The starting design is an antibody Fv directed at a bacterial Mor transcription activator domain-containing protein. Its heavy and light chains sit side by side on the helices and connecting loop of the target's C-terminal half.

Target sequence: MGYKQANKIFPVDLLNEIQNYVDGQYVYIPRKDGNQKMWGEVNRSKEIISKRNIEIFKKYNNGISVKELASMYYLSPKTIYKVIKKIKSSL

Starting design: VH: EVQLQQSGAELVKAGASVKLSCPASGLTSTFYLDHWVKQRPEQGLEWIGRIVPGNGNTKFDPKFQGKATITADTSSNTAYLQLSSLTSEDTAVYYCARVDPIDNAYWGQGTTLTVSS VL: DIQMTQSSSSFSVSLGDRVTITCKATEDVRGFLAWYQQKPGSAPRLLISGANTLETGVPSRFSGSGSGKDYTLSITSLQTEDVATYYCQQNLDQEFTFGGGTKLEIK

Modelled complex:
């Protein structure tokens, strides 16, 4: 899965407010109830997560430990293992 | 298609060191790990350690820390296992195994090491 | 470090039997679990990766299952060529730790 660039999704004022809470990190934005027409935003979120996950997988294959990857990407070790397992199964 | 042709049998005296080789031929994978595995006569498989040949990163089973050294030469597509301070407990067959990122595994035929007193 | 235990060191089996081999890890290996077959004088052969993914060229009578710490290899109709020693192996965080092995012998 990939990630979306926040500056291409949010107005600058909203992005500035979001950065008071989360800055320089990956976040998940839950779907609104009944918002079926955000398909384009779902696809861009998948692109952002996919790019991150590919980077994680490449680093893992270069010998970076799961503990180090968890620290580098601000993710749990469980999430790192899920990413690795998912990419293996999709190849 | 990938073939690991391990070096021949070795007979070495206790206290010496030995270096076993595992040249690979065939397919070119961008990323892979080279593992070394020990099997004593009529015993199970014991993982020794592995190397990422592209950058030299290694990881070892704690039992082999200080006993084993793993290196690789990417220009010759060869992994090496060096064992130091040999004892009779080191008498075994040593396998190399190459594993790609999606868990395909390619095994060498094994090298028999006999440690004599 | 993670230890892998196969409770039975050997089974006496008959052709056509359904055989089940078990493997227990000391820690959750999260499905990073493989099964290997080894015949005398030969290198181990990978049968199953990711706990349940059958490798190319492995007969469909082989299957793997399990999660967490507990995993199983099944052979649904034993053939003569299946007489071998079977090892489980964890590969969490690029490790390669084997169980003690389970040898199948014909009655």
């Amino acid at each position: 899965m990939g990630y979306k660039q926040a500056n291409k999704i949010f107005p600058v004022d909203l992005l500035n407010e979001i950065q008071n809470y989360v800055d320089g990190q990956y976040v998940y934005i839950p779907r609104k109830d009944g918002n079926q027409k955000m398909w384009g935003e779902v696809n861009r979120s998948k692109e952002i997560i996919s790019k991150r996950n590919i980077e994680i997988f490449k680093k893992y294959n270069n010998g970076i430990s799961v503990k180090e990857l968890a620290s580098m990407y601000y993710l749990s070790p469980k999430t790192i293992y899920k990413v690795i397992k998912k990419i293996k199964s999709s190849l | 298609e990938v073939q690991l042709q391990q070096s021949g049998a070795e007979l070495v005296k206790a206290g010496a060191s030995v270096k076993l080789s595992c040249p690979a031929s065939g397919l070119t994978s961008t990323f892979y790990l080279d593992h070394w595995v020990k099997q004593r006569p009529e015993q199970g498989l014991e993982w020794i350690g592995r190397i990422v040949p592209g950058n030299g990163n290694t990881k070892f089973d704690p039992k082999f820390q200080g006993k084993a050294t793993i290196t690789a030469d990417t220009s010759s597509n060869t992994a090496y296992l060096q064992l130091s301070s040999l004892t009779s407990e080191d008498t075994a067959v040593y396998y190399c195994a190459r594993v790609d990122p999606i868990d395909n595994a390619y095994w060498g035929q094994g090298t028999t090491l006999t440690v004599s007193s | 470090d993670i230890q892998m235990t196969q409770s039975s060191s050997s089974f006496s089996v008959s052709l056509g039997d359904r055989v089940t081999i078990t493997c227990k890890a000391t820690e959750d290996v999260r499905g990073f679990l493989a099964w290997y077959q080894q015949k005398p004088g030969s290198a181990p052969r990978l049968l199953i990766s990711g706990a349940n993914t059958l490798e190319t060229g492995v007969p469909s009578r082989f299957s793997g299952s399990g999660s967490g710490k507990d995993y199983t290899l099944s052979i649904t109709s034993l053939q003569t060529e299946d007489v071998a020693t079977y090892y489980c192996q964890q590969n969490l965080d690029q490790e390669f730790t084997f169980g003690g092995g389970t040898k199948l012998e014909i009655k």

Residues are numbered sequentially along each chain, not by an antibody scheme, and binder residues are marked heavy or light. All structures and binding changes here come from computation, with nothing measured at the bench.

Heavy F31, V52, N55 and N57 gather around target N61 and N62. In CDR-H3, heavy P101 rests on target F57 and N61, heavy I102 touches target L91, and heavy D103 forms a salt bridge with target K88. Light R30, F32 and L92 surround target Y81, while light D93 and Q94 hydrogen-bond to the backbone of target V66 and Y60, respectively. Each mutant is built on and compared with the template, the best design so far.

With light L92→S and D93→L, predicted binding is much weaker. No reliable pose emerges, so only the old contacts can guide us. Serine offers target Y81 little hydrophobic surface, and a leucine side chain cannot hydrogen-bond to the target V66 backbone. Either loss could be responsible.

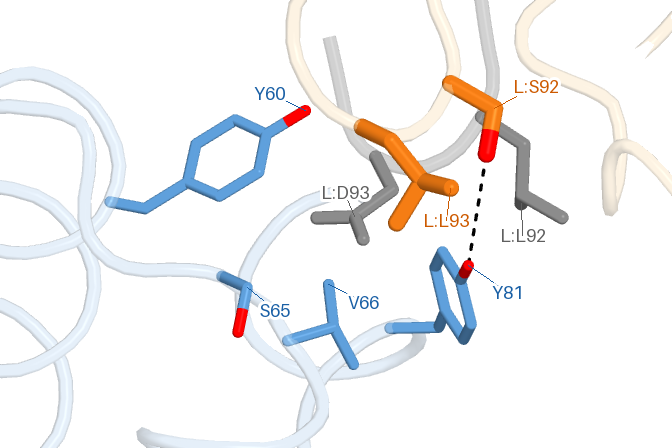
Light L92→S and D93→L beside target Y60, S65, V66 and Y81, with old side chains gray, new ones orange and target residues blue. Dashes in these pictures mark polar contacts in a single prediction; some don't hold up in repeat predictions, and the text doesn't count them.

Heavy P101→Q is computed to be highly unfavorable. The model cannot place this mutant with confidence. Proline both packs against target F57 and N61 and restricts its own backbone, so a flexible glutamine probably sacrifices fit and loop shape together.

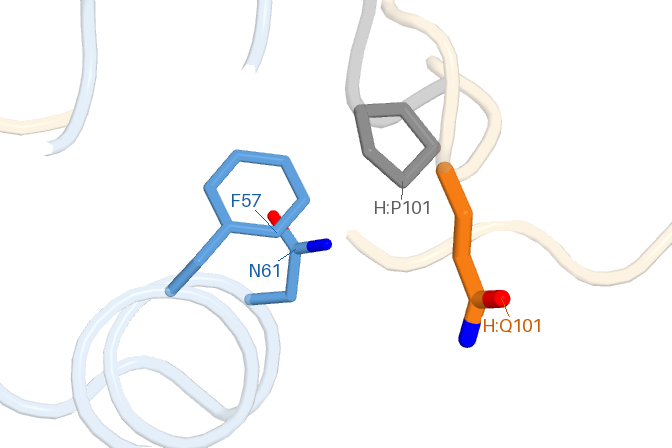
Heavy P101→Q with target F57 and N61.

Heavy F31→S is predicted to stabilize the complex. The phenylalanine lay against target N61 and N62, which serine only grazes. Elsewhere, heavy N57 and light Q94 gain contact with target G63, and light Q94 bonds to the target I64 backbone. Removing a bulky ring from this polar patch may let the neighboring loops settle closer. This mutant becomes the template.

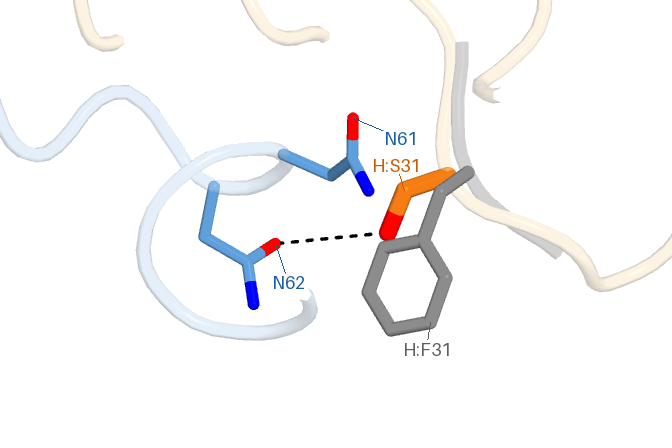
Heavy F31→S with target N61 and N62.

Combining heavy V52→L, heavy P101→L and light F32→Y makes the modelled interaction far weaker. The binding arrangement becomes uncertain. Each mutation enlarges a packed residue: heavy V52 on target N62, heavy P101 on target F57 and N61, and light F32 on target Y81, I84 and K85. Losing the proline is a likely cause, given the glutamine result, but it is not isolated here.

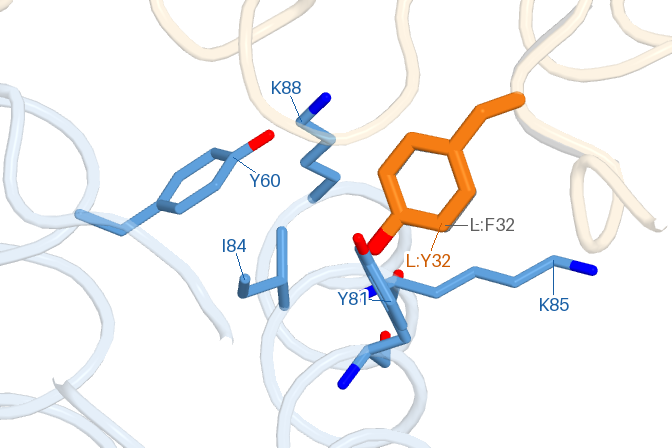
Light F32→Y, laid onto the template's pose, with target Y60, Y81, I84, K85 and K88.

Heavy P101→E with light D93→W is predicted to destabilize the complex severely. Again there is no dependable pose. Glutamate brings charge to where proline met the target F57 ring, and tryptophan puts a large ring where a small carboxylate bonded to the target V66 backbone. Both look like chemical mismatches.

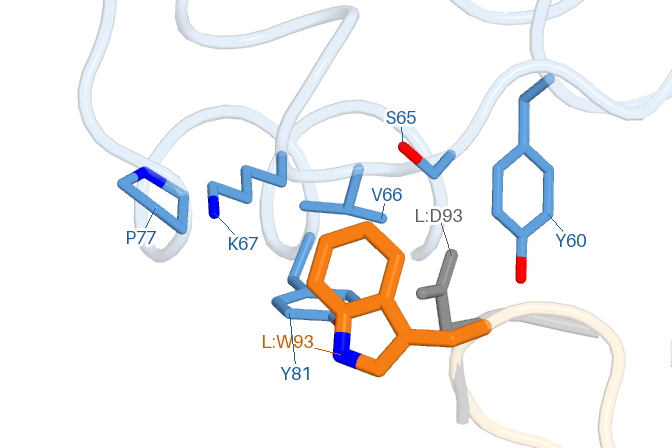
Light D93→W, laid onto the template's pose, with target Y60, S65, V66, K67, P77 and Y81.

For heavy L33→R, heavy D103→W and light L92→V, predicted binding is far weaker. The model settles on no clear complex. Tryptophan cannot keep the salt bridge to target K88, valine has less reach toward target Y81, and arginine adds charge where leucine only brushed target N61. Their separate effects are unknown.

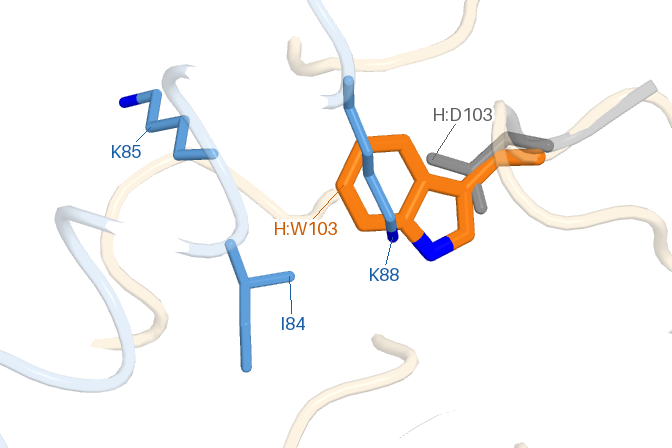
Heavy D103→W, laid onto the template's pose, with target I84, K85 and K88.

Heavy R50→G with light E55→Q makes the modelled interaction stronger. Heavy R50 hardly reached target G63, light E55 had no lasting target contact, and neither replacement has one. Heavy N57 exchanges packing on target G63 for a bond to the target N62 backbone, while light R30 and D93 lose packing on target K78 and V66, respectively. These shifts do not clearly explain the gain. Both mutations enter the template.

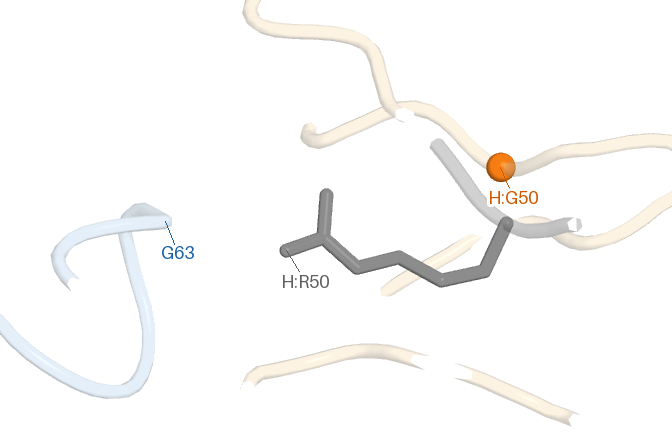
Heavy R50→G with target G63.

Light D93→N is computed to be strongly unfavorable. Asparagine keeps the hydrogen bonds with target Y60 and V66 and loses only the packing on target S65, which seems too little for so large an effect. The missing charge may matter: a carboxylate is a stronger acceptor for backbone NH groups, and this target is rich in lysine. Similar shape does not make side chains interchangeable.

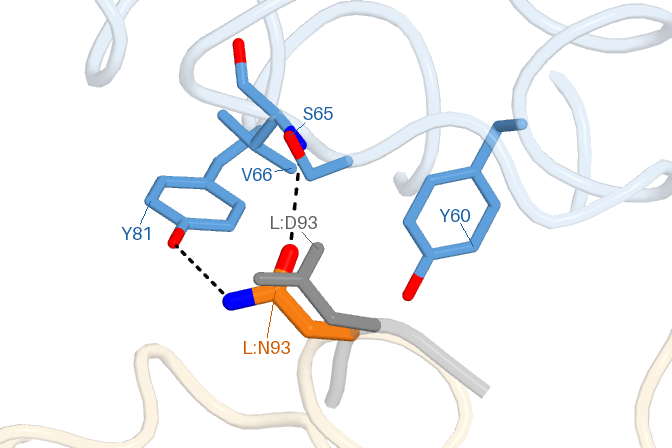
Light D93→N with target Y60, S65, V66 and Y81.

When heavy I102→L, heavy D103→Y and light R30→N are combined, predicted binding is much weaker. Heavy L102 packs on target K88 instead of target L91. Heavy Y103 still touches target K88 but cannot form the salt bridge. Light N30 keeps the old contacts with target Y81 and K85 and adds a hydrogen bond to that tyrosine, which apparently cannot offset the other changes.

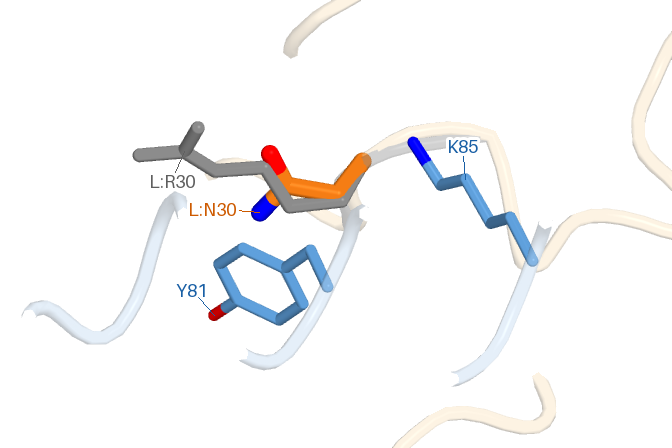
Light R30→N with target Y81 and K85, the template laid onto the mutant's pose.

With heavy N104→R, light R30→W and light L92→I, predicted binding is stronger. Light W30 retains the packing on target Y81 and the backbone bond to target K85, and also lies against target K78. A neutral ring plausibly suits these lysines better than a positive arginine does. Light I92 maintains contact with target Y81, and heavy position 104 has no persistent target contact before or after. The tryptophan is an appealing explanation, but the gain belongs to the set, which is carried forward.

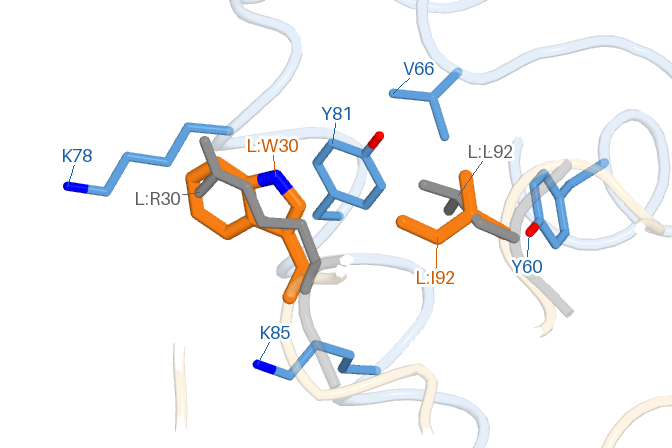
Light R30→W and L92→I with target Y60, V66, K78, Y81 and K85.

Heavy V52→I with heavy D103→E leaves predicted binding essentially unchanged. Isoleucine still packs on target N62, and glutamate preserves the salt bridge to target K88, suggesting that charge matters more there than exact length. The template stays as it is.

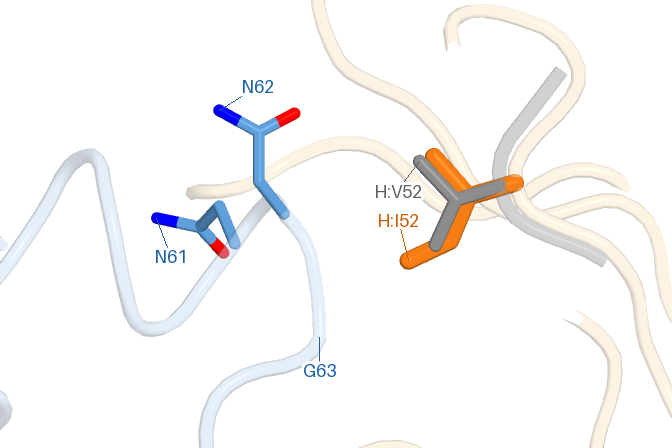
Heavy V52→I with target N61, N62 and G63.

Heavy I102→W with light I92→F is predicted to destabilize the complex greatly. Tryptophan adds target F57 to the isoleucine's contacts with target K88 and L91, and phenylalanine still meets target Y81. Light D93 and Q94 gain packing on target V66 and Y60, respectively, while light F32 loses target Y60. The larger rings may displace their neighbors, though the contacts give no clear cause. Touching more of the target need not mean fitting it better.

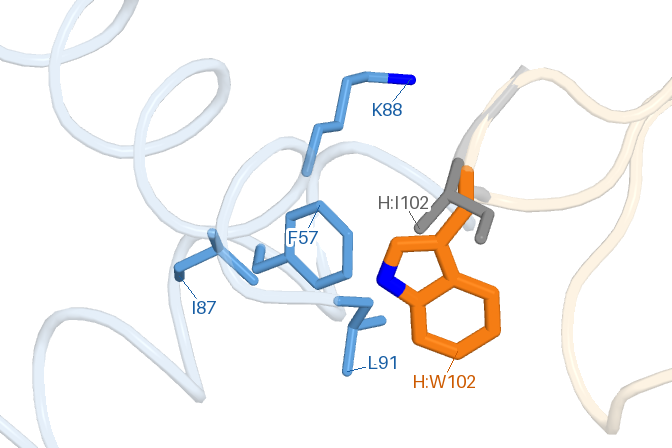
Heavy I102→W with target F57, I87, K88 and L91.

After heavy N57→T and D103→G, the modelled interaction gets weaker. Threonine, like the asparagine before it, only skims target N62. Glycine gives up both the packing and the salt bridge with target K88, making it the likelier cause.

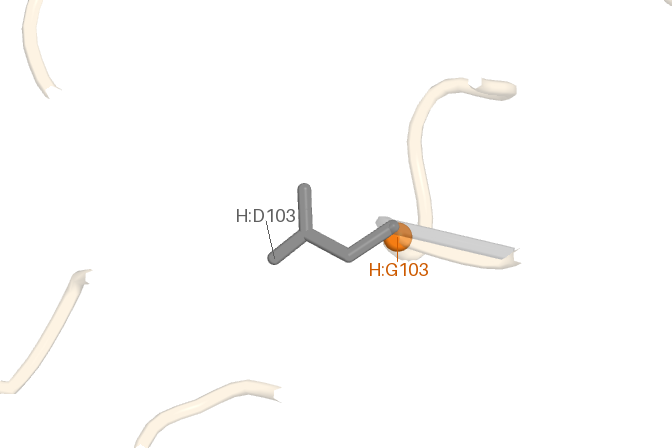
Heavy D103→G, the template laid onto the mutant's pose, with no target residue near enough to be drawn.

Heavy N57→G, light F32→R and light N91→G are together computed to be very unfavorable. The mutant has no trustworthy pose. Both asparagines were marginal contacts, whereas light F32 nestled among target Y60, Y81, I84 and K85. Arginine there would bring positive charge into a largely hydrophobic patch edged by lysines, and the glycines may also loosen their loops.

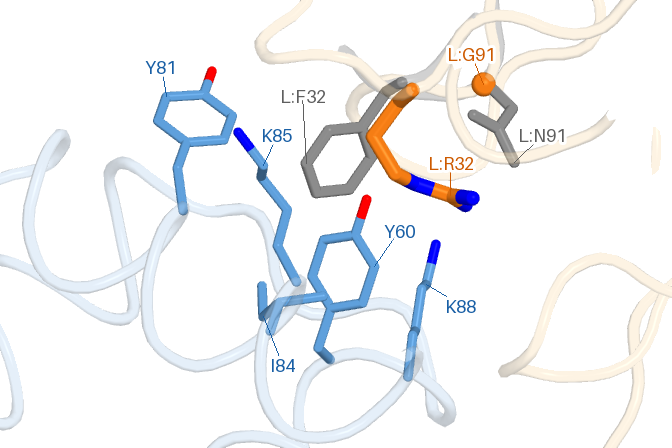
Light F32→R and N91→G, laid onto the template's pose, with target Y60, Y81, I84, K85 and K88.

For heavy K59→T, heavy D103→A and light N91→E, the modelled interaction gets much weaker. Its geometry is left unresolved. Heavy K59 only grazed target G63, and light N91 did the same with target Y60 and K88. Alanine removes the salt bridge partner of target K88, and the new glutamate nearby does not appear to make up for it.

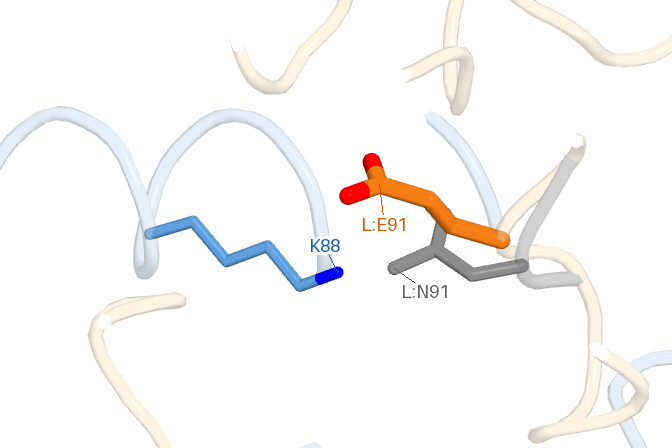
Light N91→E, laid onto the template's pose, with target K88.

Heavy T30→G, heavy N57→R and light F32→K make predicted binding far weaker. Heavy G30 loses a faint contact with target N62. Heavy R57 gains a bond to the target G63 backbone and a salt bridge to target E68, and heavy S31 engages target N61 and N62. However, light K32 abandons the ring's packing and sits near the like charge of target K88, while light W30 loses its bond to target K85. The light-chain losses probably outweigh the heavy-chain gains.

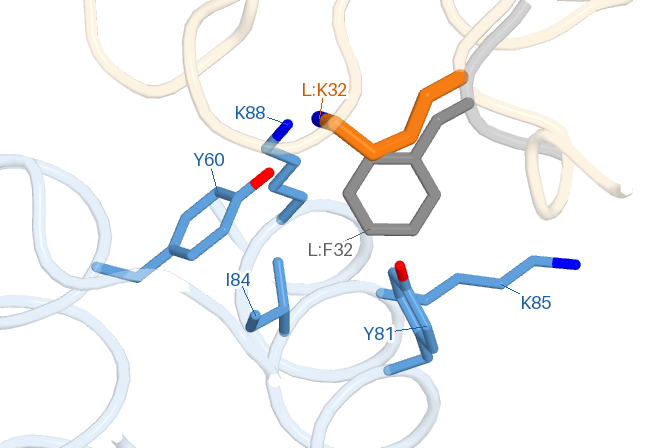
Light F32→K with target Y60, Y81, I84, K85 and K88.

Heavy L33→I has no appreciable effect on predicted binding. Isoleucine just reaches target N61, where leucine had no consistent contact in this template, and light Q94 gains packing on target Y60. The position seems peripheral enough to tolerate the swap, which is not kept.

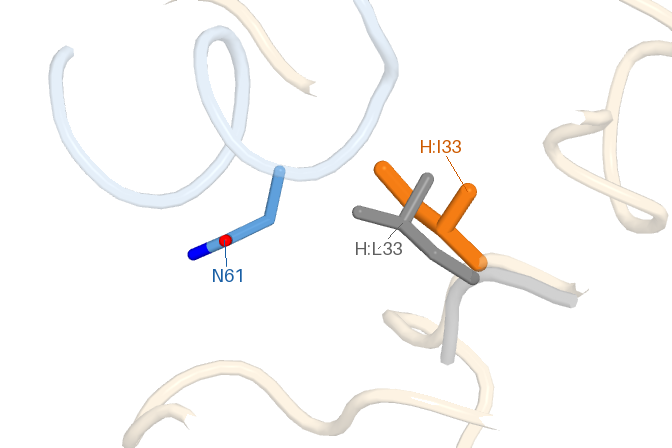
Heavy L33→I with target N61.

The best design overall carries heavy F31→S, R50→G and N104→R, with light R30→W, E55→Q and L92→I. Its predicted binding is much stronger than the starting design's, and its interface is modelled with confidence.

Final design: VH: EVQLQQSGAELVKAGASVKLSCPASGLTSTSYLDHWVKQRPEQGLEWIGGIVPGNGNTKFDPKFQGKATITADTSSNTAYLQLSSLTSEDTAVYYCARVDPIDRAYWGQGTTLTVSS VL: DIQMTQSSSSFSVSLGDRVTITCKATEDVWGFLAWYQQKPGSAPRLLISGANTLQTGVPSRFSGSGSGKDYTLSITSLQTEDVATYYCQQNIDQEFTFGGGTKLEIK

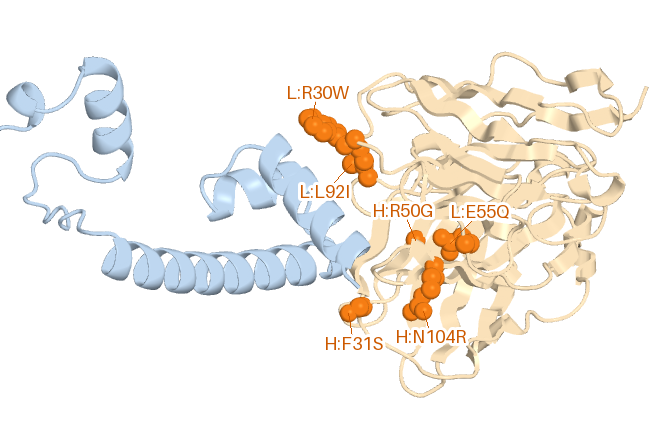
The final complex, with the target pale blue, the binder pale orange and side chains that differ from the start as orange spheres.

The predictions favor a binder that covers the surface around target Y81 with nonpolar side chains: phenylalanine at light 32, tryptophan at light 30 and a medium aliphatic residue at light 92, though these preferences come from combined mutations. They favor aspartate at light 93, with light Q94 beside it, to engage the backbone at target V66 and Y60, and either aspartate or glutamate at heavy 103 to pair with target K88. Proline at heavy 101 suits target F57 and N61, and isoleucine at heavy 102 suits target K88 and L91. Around target N62, the preferred arrangement is a small serine at heavy 31, valine or isoleucine at heavy 52, and the retained backbone bond from heavy N55. The changes to avoid, on these predictions, are replacing the proline, neutralizing either acidic contact, putting positive charge at light 32, and enlarging heavy 102 and light 92 together into aromatic rings.